Mutating a nanobody against an ASCH domain protein

The target is an ASCH domain-containing protein from candidate division MSBL1, possibly just one domain of it.

Target sequence: MDRLFVPLKTEPFQWFRSGKKKWELRGISSQFNRDTVVPSRSVELRKGYNGESIWGIVDCVETFGSLESVVDNLDFRAIIPPTETRGGFLSRAKELLSGYDEFIAFRVLIEDKEK

Starting binder, a 126-residue nanobody: QVQLQESGGGLVQAGGSLRLSCAASGNTEGIYFMGWYRQAPGKERELVASITYNGRTYYADSVKGRFTISRDNAKNTVYLQMNSLKPEDTAVYYCAAIVLRSRLDRSDGDRAKRYWGQGTQVTVSS

Here is the predicted structure of the unmutated complex.
Amino acid sequence: MDRLFVPLKTEPFQWFRSGKKKWELRGISSQFNRDTVVPSRSVELRKGYNGESIWGIVDCVETFGSLESVVDNLDFRAIIPPTETRGGFLSRAKELLSGYDEFIAFRVLIEDKEK
Amino acid sequence: QVQLQESGGGLVQAGGSLRLSCAASGNTEGIYFMGWYRQAPGKERELVASITYNGRTYYADSVKGRFTISRDNAKNTVYLQMNSLKPEDTAVYYCAAIVLRSRLDRSDGDRAKRYWGQGTQVTVSS
């Protein structure tokens, strides 16, 4: 099955599972760009590379030239739920995404895994 | 339950055209995306084109300018107009529908479910 593979650390994985996190934010790369992250594409959210998965669907995709523009256009609590302020989000995101000049955010609709 | 029925596939010479149709039936009220995927022998199924309930479209780079997706919301039917067909377009074409369903016991809003049609063969000869 054609799918976007999204490896996540434990906390972001749990935030998706609980519904607090709606958006994944990545630096633009060969793995994450407008050719790979497309609406209606299946998403595998996996804890690490060897852990459990939850499945979703790309709903919408936005690209940004700065992290400041991310917080100006998206609810940062839906990206990194523990962040309480715009400045707190920017400090955390700049640390996590150092070395990137362009960013891609995609909203994930969690898929029902029933039979 | 949503059932999807494709039609319009067949054999065509390179440069020719085909129009695929996909009708959705059953519990269609929550359909959020409809679209077309294709799978060539030995390859993974890939997204070709999709359209949202409000008309926003997406196309794979390999088909941009040649294929047009459209939707008749009243009939829950999507169409794929395929022009300037090439041999590499040869595949089984699958209709898909993505349905949103409310979950009262969750804070994350709607859940999605994907439904597939049975597929229709498109063969483009040179």
């Amino acid at each position: 099955m054609d799918r976007l593979f999204v490896p996540l650390k434990t906390e972001p994985f749990q935030w998706f599972r609980s519904g607090k996190k709606k958006w994944e934010l990545r630096g633009i790369s060969s793995q994450f760009n407008r050719d790979t992250v497309v609406p209606s594409r299946s998403v595998e959210l996996r804890k690490g590379y060897n852990g459990e998965s939850i499945w979703g669907i790309v709903d919408c995709v936005e690209t940004f030239g700065s992290l400041e523009s991310v917080v100006d256009n998206l609810d940062f609590r839906a990206i990194i739920p523990p962040t309480e302020t715009r400045g707190g989000f920017l400090s955390r995101a700049k640390e996590l995404l150092s070395g990137y000049d362009e960013f891609i955010a995609f909203r994930v609709l969690i898929e029902d895994k029933e039979k | 339950q949503v059932q999807l029925q494709e039609s319009g596939g067949g054999l065509v010479q390179a440069g020719g055209s085909l129009r695929l149709s996909c009708a959705a039936s059953g519990n269609t009220e929550g359909i959020y995306f409809m679209g077309w995927y294709r799978q060539a022998p030995g390859k993974e199924r890939e997204l070709v084109a999709s359209i949202t309930y409000n008309g926003r479209t997406y196309y794979a780079d390999s088909v941009k300018g040649r294929f047009t997706i459209s939707r008749d919301n009243a009939k829950n039917t999507v169409y794929l107009q395929m022009n300037s067909l090439k041999p590499e377009d040869t595949a089984v074409y699958y209709c898909a529908a993505i349905v949103l369903r409310s979950r009262l016991d969750r804070s994350d809003g709607d859940r999605a479910k994907r439904y597939w049609g049975q597929g229709t063969q498109v063969t483009v000869s040179s």

The site spans several strands and loops of the target, offering hydrophobic V38, P39, I57 and L109, polar S40 and S42, and acidic D59 and D112. Both the structures and the binding outcomes here come from computation, with nothing measured.

Numbering runs sequentially along each chain, without an antibody scheme, and residues belong to the binder unless attributed to the target. Each candidate is made from, and compared with, the parent sequence, meaning the best design so far.

Problem. Do Y32->F and R111->F together compromise binding?

Solution. Yes, predicted binding is compromised, so the parent stays. Y32 in CDR1 hydrogen-bonds to target D59 and rests against target L109, while R111 in CDR3 lies along target I110 and D112. Phenylalanine lacks tyrosine's hydroxyl, which may explain the loss, but the candidate has no reliable pose to inspect.

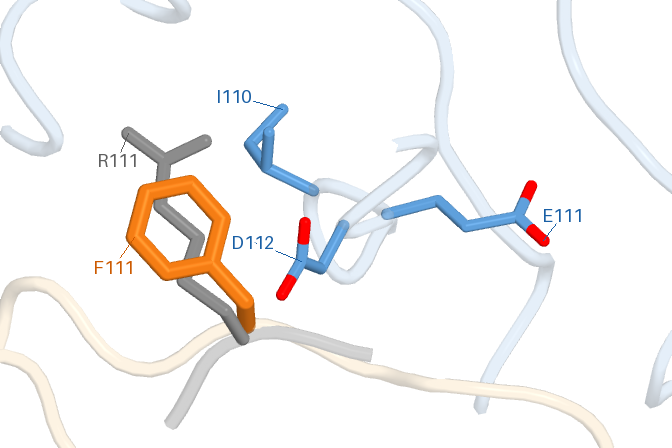
R111->F beside target I110, E111 and D112, with the old side chain gray, the new one orange and target residues blue. In every panel, a dashed line is a polar contact in that particular model; the text follows the consensus of the predictions, so the two can differ.

Problem. Might F33->I with R111->I make this a weaker binder?

Solution. Not weaker, just about equivalent in the prediction, and neither mutation is kept. In CDR1, F33 covers target P39, S40 and D59, whereas isoleucine only grazes that serine. I111 exchanges target I110 for E111 as a neighbor. New packing by framework L47 on target S40, and by CDR3 R114 on target I57, may compensate.

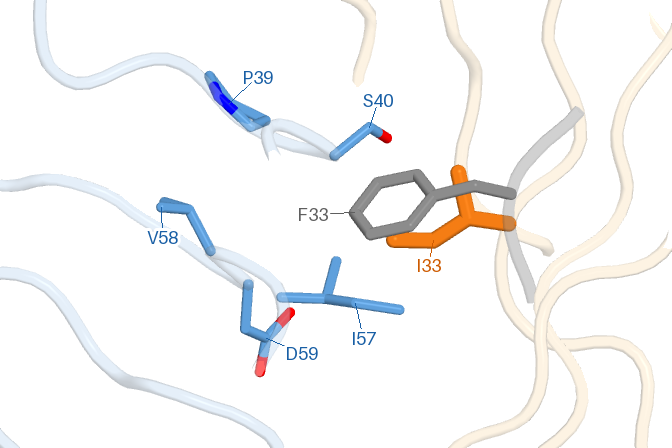
F33->I near target P39, S40 and D59.

Problem. Is S50->G with G109->K an improvement or a regression?

Solution. A predicted regression, with no dependable placement on the target. Glycine removes the hydroxyl through which S50 in CDR2 bonds to target S40. G109 has no steady contact, although lysine could restrict how CDR3 bends. Either mutation could be responsible.

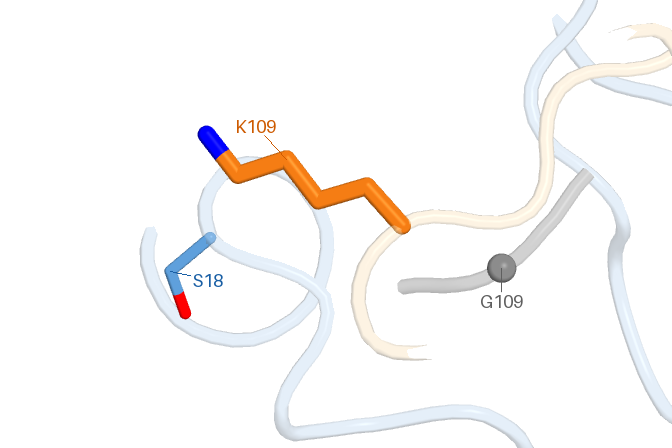
G109->K near target S18.

Problem. How would you categorize Y32->R with I98->K: affinity-enhancing, affinity-reducing or affinity-neutral?

Solution. Strongly affinity-reducing, by prediction. I98 in CDR3 sits against target S40 and I57, where burying a lysine's charge would probably be costly. Arginine might suit target D59, but its reach differs from that of Y32. The complex is too uncertain to separate these effects.

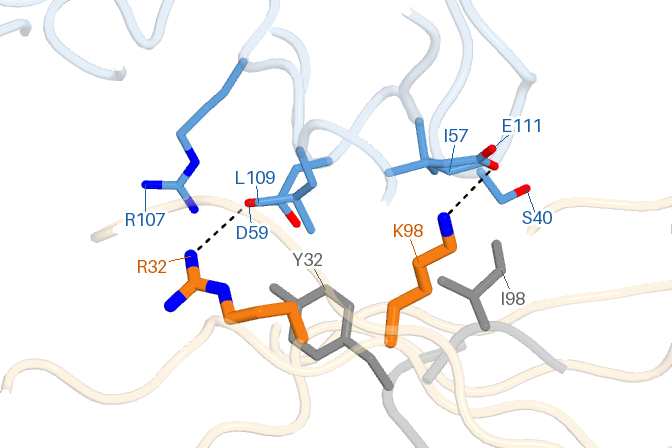
Y32->R and I98->K with target S40, I57, D59 and L109.

Problem. Do D108->Q and A112->W hurt binding?

Solution. Yes, predicted binding suffers badly, and no trustworthy pose emerges. Both CDR3 residues hydrogen-bond through backbone in the parent: D108 to target K22, while touching target G19, and A112 to the main chain of target I110 and D112. A bulky tryptophan could pry that close pairing apart.

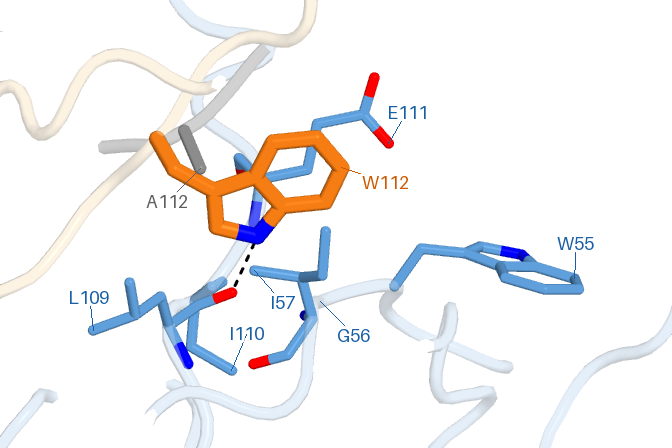
A112->W among target W55, I57, L109 and I110.

Problem. Any binding benefit from combining Y32->A, I98->F, R111->H and R114->M?

Solution. None; the set is a large predicted liability. Alanine cannot keep Y32's bond to target D59, nor methionine R114's bonds to target S42 and the backbone of target S40. Rings also replace two side chains that pack against the target. With so many changes and no credible pose, blame cannot be assigned.

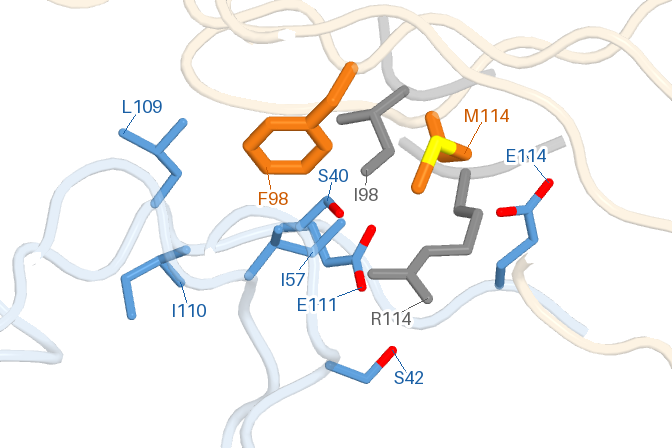
R114->M and I98->F near target S40, S42 and I57.

Problem. Is binding compromised by Y58->F with I98->Y?

Solution. Yes, severely, according to the prediction. Y58 in CDR2 leans on target V38, which phenylalanine could plausibly do too. The likelier trouble is a large, polar-tipped ring where I98 meets target S40 and I57, though the model is too unsure to show it.

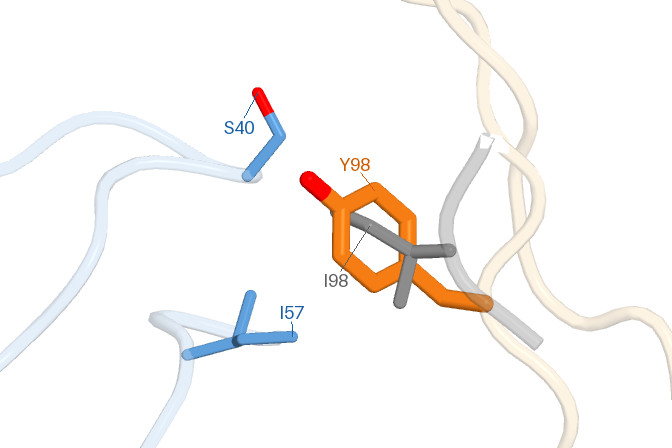
I98->Y beside target S40 and I57.

Problem. Would G109->F with R114->K make a weaker binder?

Solution. Yes, a far weaker one is predicted, without a settled pose. Lysine keeps the charge but lacks the branched guanidinium group that lets R114 reach both target S40 and S42. Replacing flexible G109, which makes no steady contact, may also contribute.

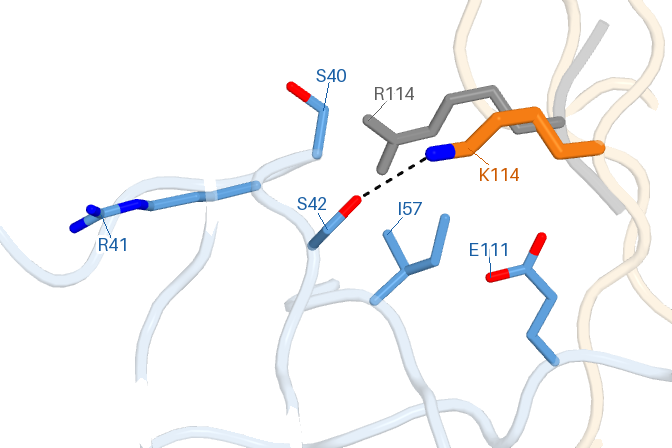
R114->K near target S40, S42 and E111.

Problem. Does F33->I with S107->I improve on the parent sequence or regress?

Solution. It regresses in the prediction, and its placement is uncertain. F33->I removes the ring lying over target P39, S40 and D59, yet is tolerated alongside R111->I. That casts some suspicion on the bulkier, oily replacement for S107, a CDR3 residue that merely brushes target S18.

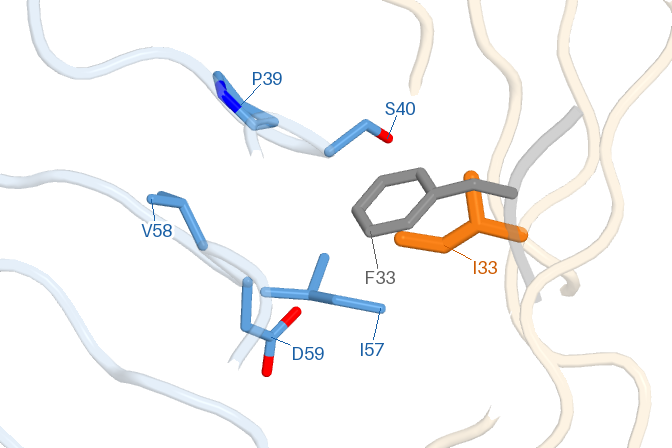
F33->I with target P39, S40 and D59.

Problem. Are Y32->H and K113->T together affinity-enhancing, affinity-reducing or affinity-neutral?

Solution. Affinity-enhancing, as computed, and this candidate becomes the parent sequence. Histidine preserves the hydrogen bond to target D59 while giving up tyrosine's packing. CDR3 position 113 shifts its glancing contact from target E111 to D112. Elsewhere, framework E44 meets target M1, R101 forms a salt bridge with target D112, and D110 pairs backbones with target I110, so the gain may be indirect.

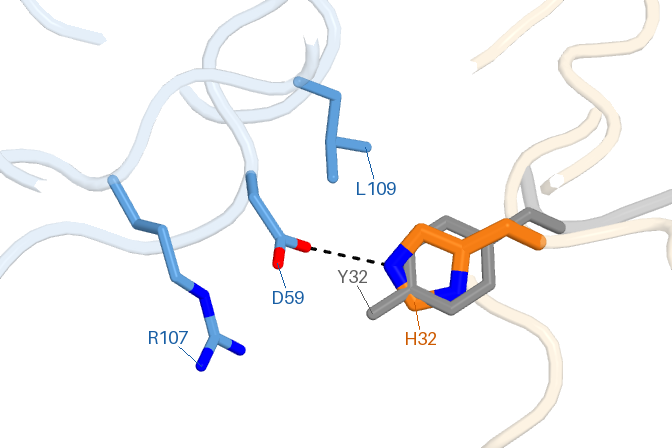
Y32->H beside target D59, R107 and L109.

Problem. Does the combination F33->I, Y58->M, D110->E and R114->K hurt binding?

Solution. Yes, it greatly hurts predicted binding, leaving no convincing pose. In this parent, R114 bonds to target S42, lies against target I57 and pairs with target E111. Lysine again appears in a steep loss, but this candidate also removes two rings touching target P39 and alters backbone-paired D110.

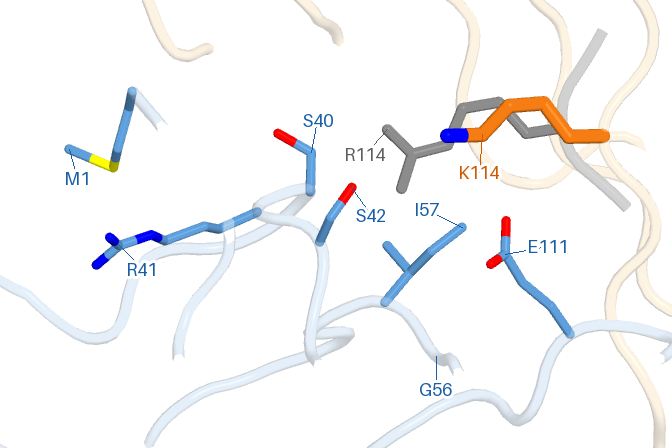
R114->K among target S40, S42, I57 and E111.

Problem. Any binding benefit from F33->R with R56->K?

Solution. Yes, a predicted benefit, and both mutations carry forward. R33 trades phenylalanine's packing for a salt bridge to target D59 and a hydrogen bond to its backbone. L47 gains contact with target S40, while the bonds made by S50 and D110 disappear. CDR2 position 56 has no steady contact on either side of this change, so charge pairing by R33 seems the likelier cause.

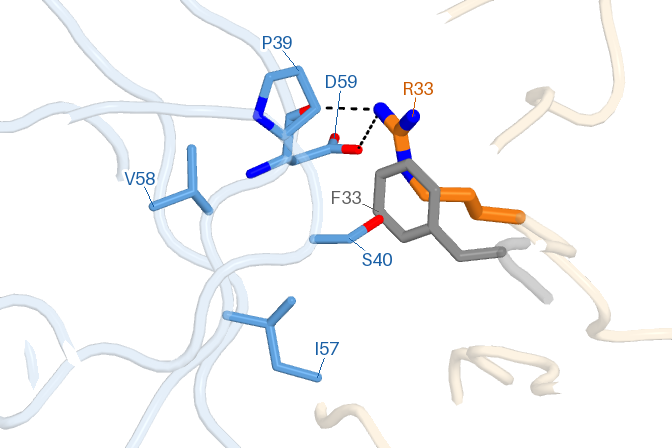
F33->R near target P39, S40 and D59.

Problem. Do Y58->W and R111->F compromise binding?

Solution. No, predicted binding is intact, though the parent stays. W58 still covers target V38 and P39. F111 retains packing on target I110 and D112 but loses arginine's bond to the backbone of target R17. K56 gains a salt bridge to target E62, while R101's bridge and framework Y37's bond to target S40 vanish. This tolerance hints that Y32->F is the problem in the first candidate.

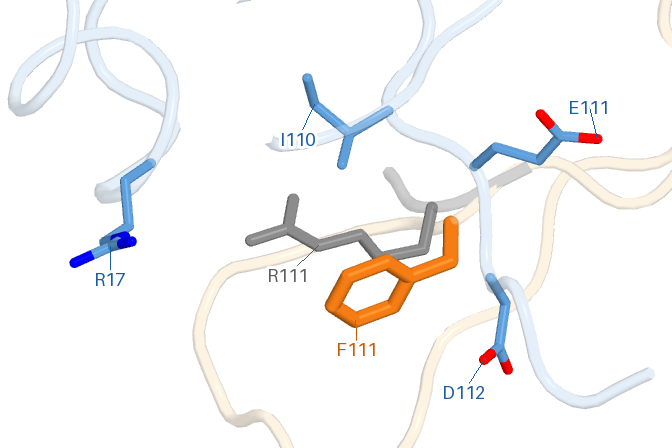
R111->F with target R17, I110 and D112.

Problem. Might I98->V with T113->S weaken the binder?

Solution. Yes, it is modeled as weaker. V98 still touches target I57, and S113 skims target K115 as well as D112. Each side chain loses a methyl group, which could loosen the fit, but the contacts reveal no clear cause.

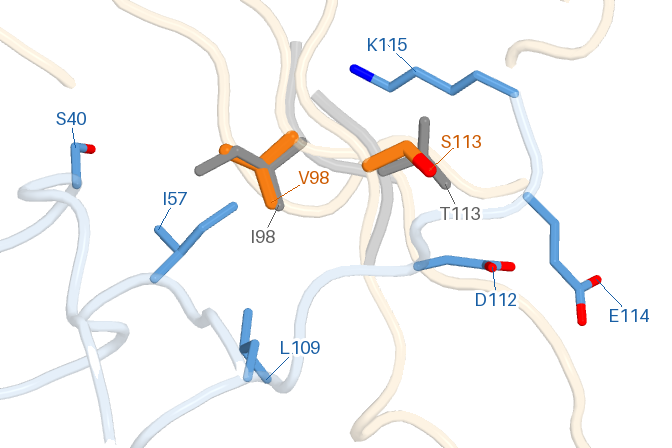
I98->V and T113->S near target I57, D112 and K115.

Problem. Is the CDR3 variant L104->G, D105->G, R106->D and S107->P an improvement or a regression?

Solution. A predicted improvement, and it becomes the parent sequence. None of the old residues holds a steady contact, and among the new ones only P107 grazes the target, at K22. D108 settles against target G19, while R101 loses its bridge to target D112. Glycine and proline may favor a better turn, although no single mutation can take credit.

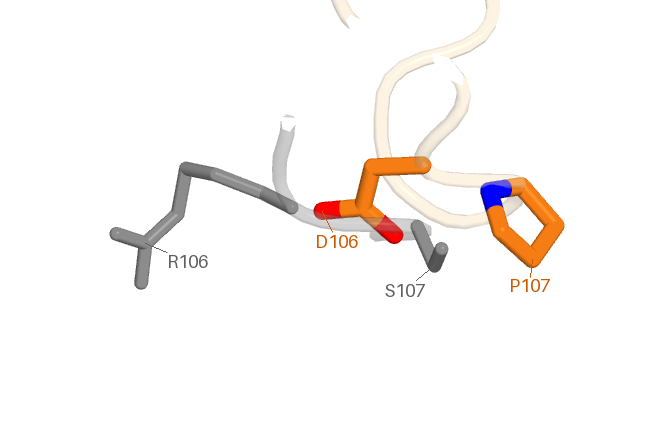
S107->P and R106->D, with no target residue close enough to draw.

Problem. How should S102->P with D110->V be categorized for affinity?

Solution. As affinity-reducing in the prediction. CDR3 position 102 has no steady contact either way, and position 110 stays in faint contact with target I110. However, D108 comes away from target G19, suggesting an unfavorable change in loop shape.

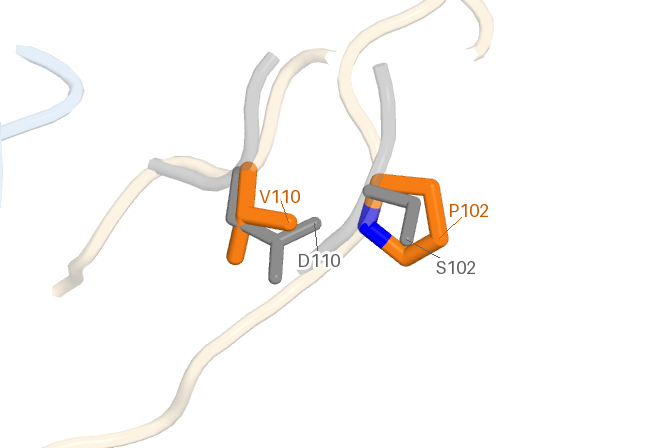
D110->V and S102->P, with no target residue near enough to show.

Problem. Do L100->I and D110->V hurt binding?

Solution. No, expected binding is essentially unchanged, and the parent is retained. In CDR3, isoleucine takes over leucine's hydrophobic contact with target L109, and V110 brushes target I110 as aspartate does. This points toward the proline as the previous candidate's weakness.

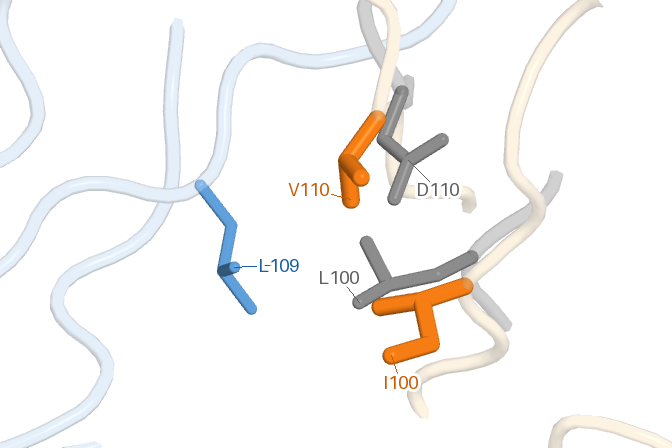
L100->I and D110->V with target L109.

Problem. Any binding benefit from T57->P with R111->N?

Solution. None; together they are a major predicted liability. The short, polar asparagine keeps contact with target D112 but loses target I110, and D108 leaves target G19. Regained bonds from S50, R101 and D108, to target S40, D112 and K22 respectively, apparently cannot compensate. Position 57 has no steady contact in either form, but proline could distort CDR2.

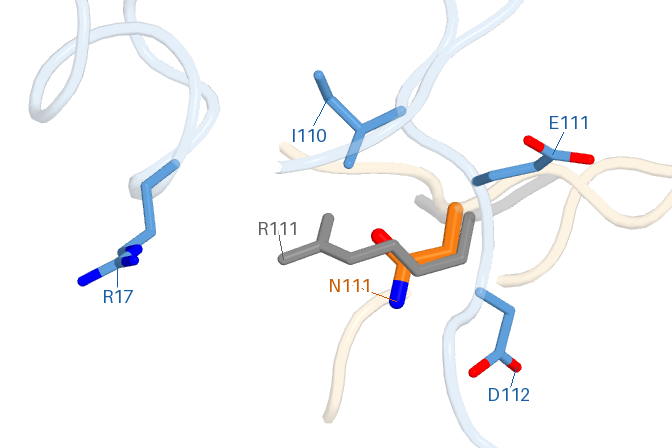
R111->N beside target R17, I110 and D112.

The best design overall carries Y32->H, F33->R, R56->K, L104->G, D105->G, R106->D, S107->P and K113->T. Its predicted binding is far better than that of the starting nanobody, with moderate confidence in the modeled interface.

Final sequence: QVQLQESGGGLVQAGGSLRLSCAASGNTEGIHRMGWYRQAPGKERELVASITYNGKTYYADSVKGRFTISRDNAKNTVYLQMNSLKPEDTAVYYCAAIVLRSRGGDPDGDRATRYWGQGTQVTVSS

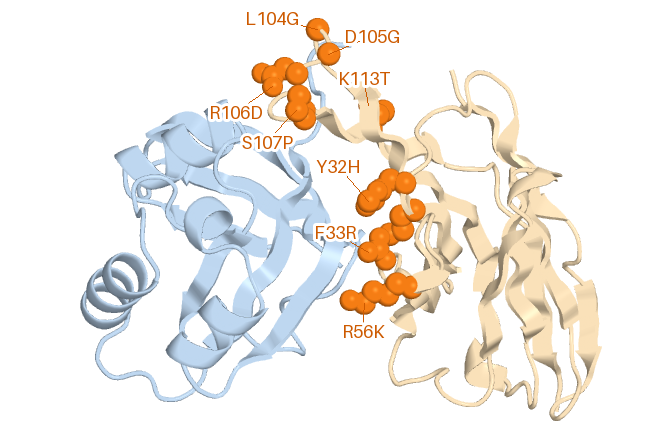
The final complex, with the target pale blue, the binder pale orange and side chains that differ from the start as orange spheres.

What does this target want, then? The predictions favor polar partners for target D59: a hydrogen-bonding histidine at binder position 32 and arginine at 33. In the final model, K56 adds a salt bridge to target E62. Hydrophobic packing is best served by isoleucine at 98 against target I57, leucine or isoleucine at 100 against target L109, and tyrosine or tryptophan at 58 over target V38 and P39.

The predictions also favor keeping Y37 and R114 for hydrogen bonds around target S40 and S42, and a small alanine at 112 for backbone pairing. Position 111 accepts arginine or a sizable hydrophobic side chain, and positions 104 to 107 do well with the glycine- and proline-containing stretch, alongside D108 meeting target G19 and K22.

Since every candidate combines mutations, the cautions remain inferences. The predictions argue against removing the hydrogen bond at 32, resizing or charging 98, putting a short polar residue at 111, enlarging 112, replacing R114 even with lysine, and introducing proline at 57 or 102.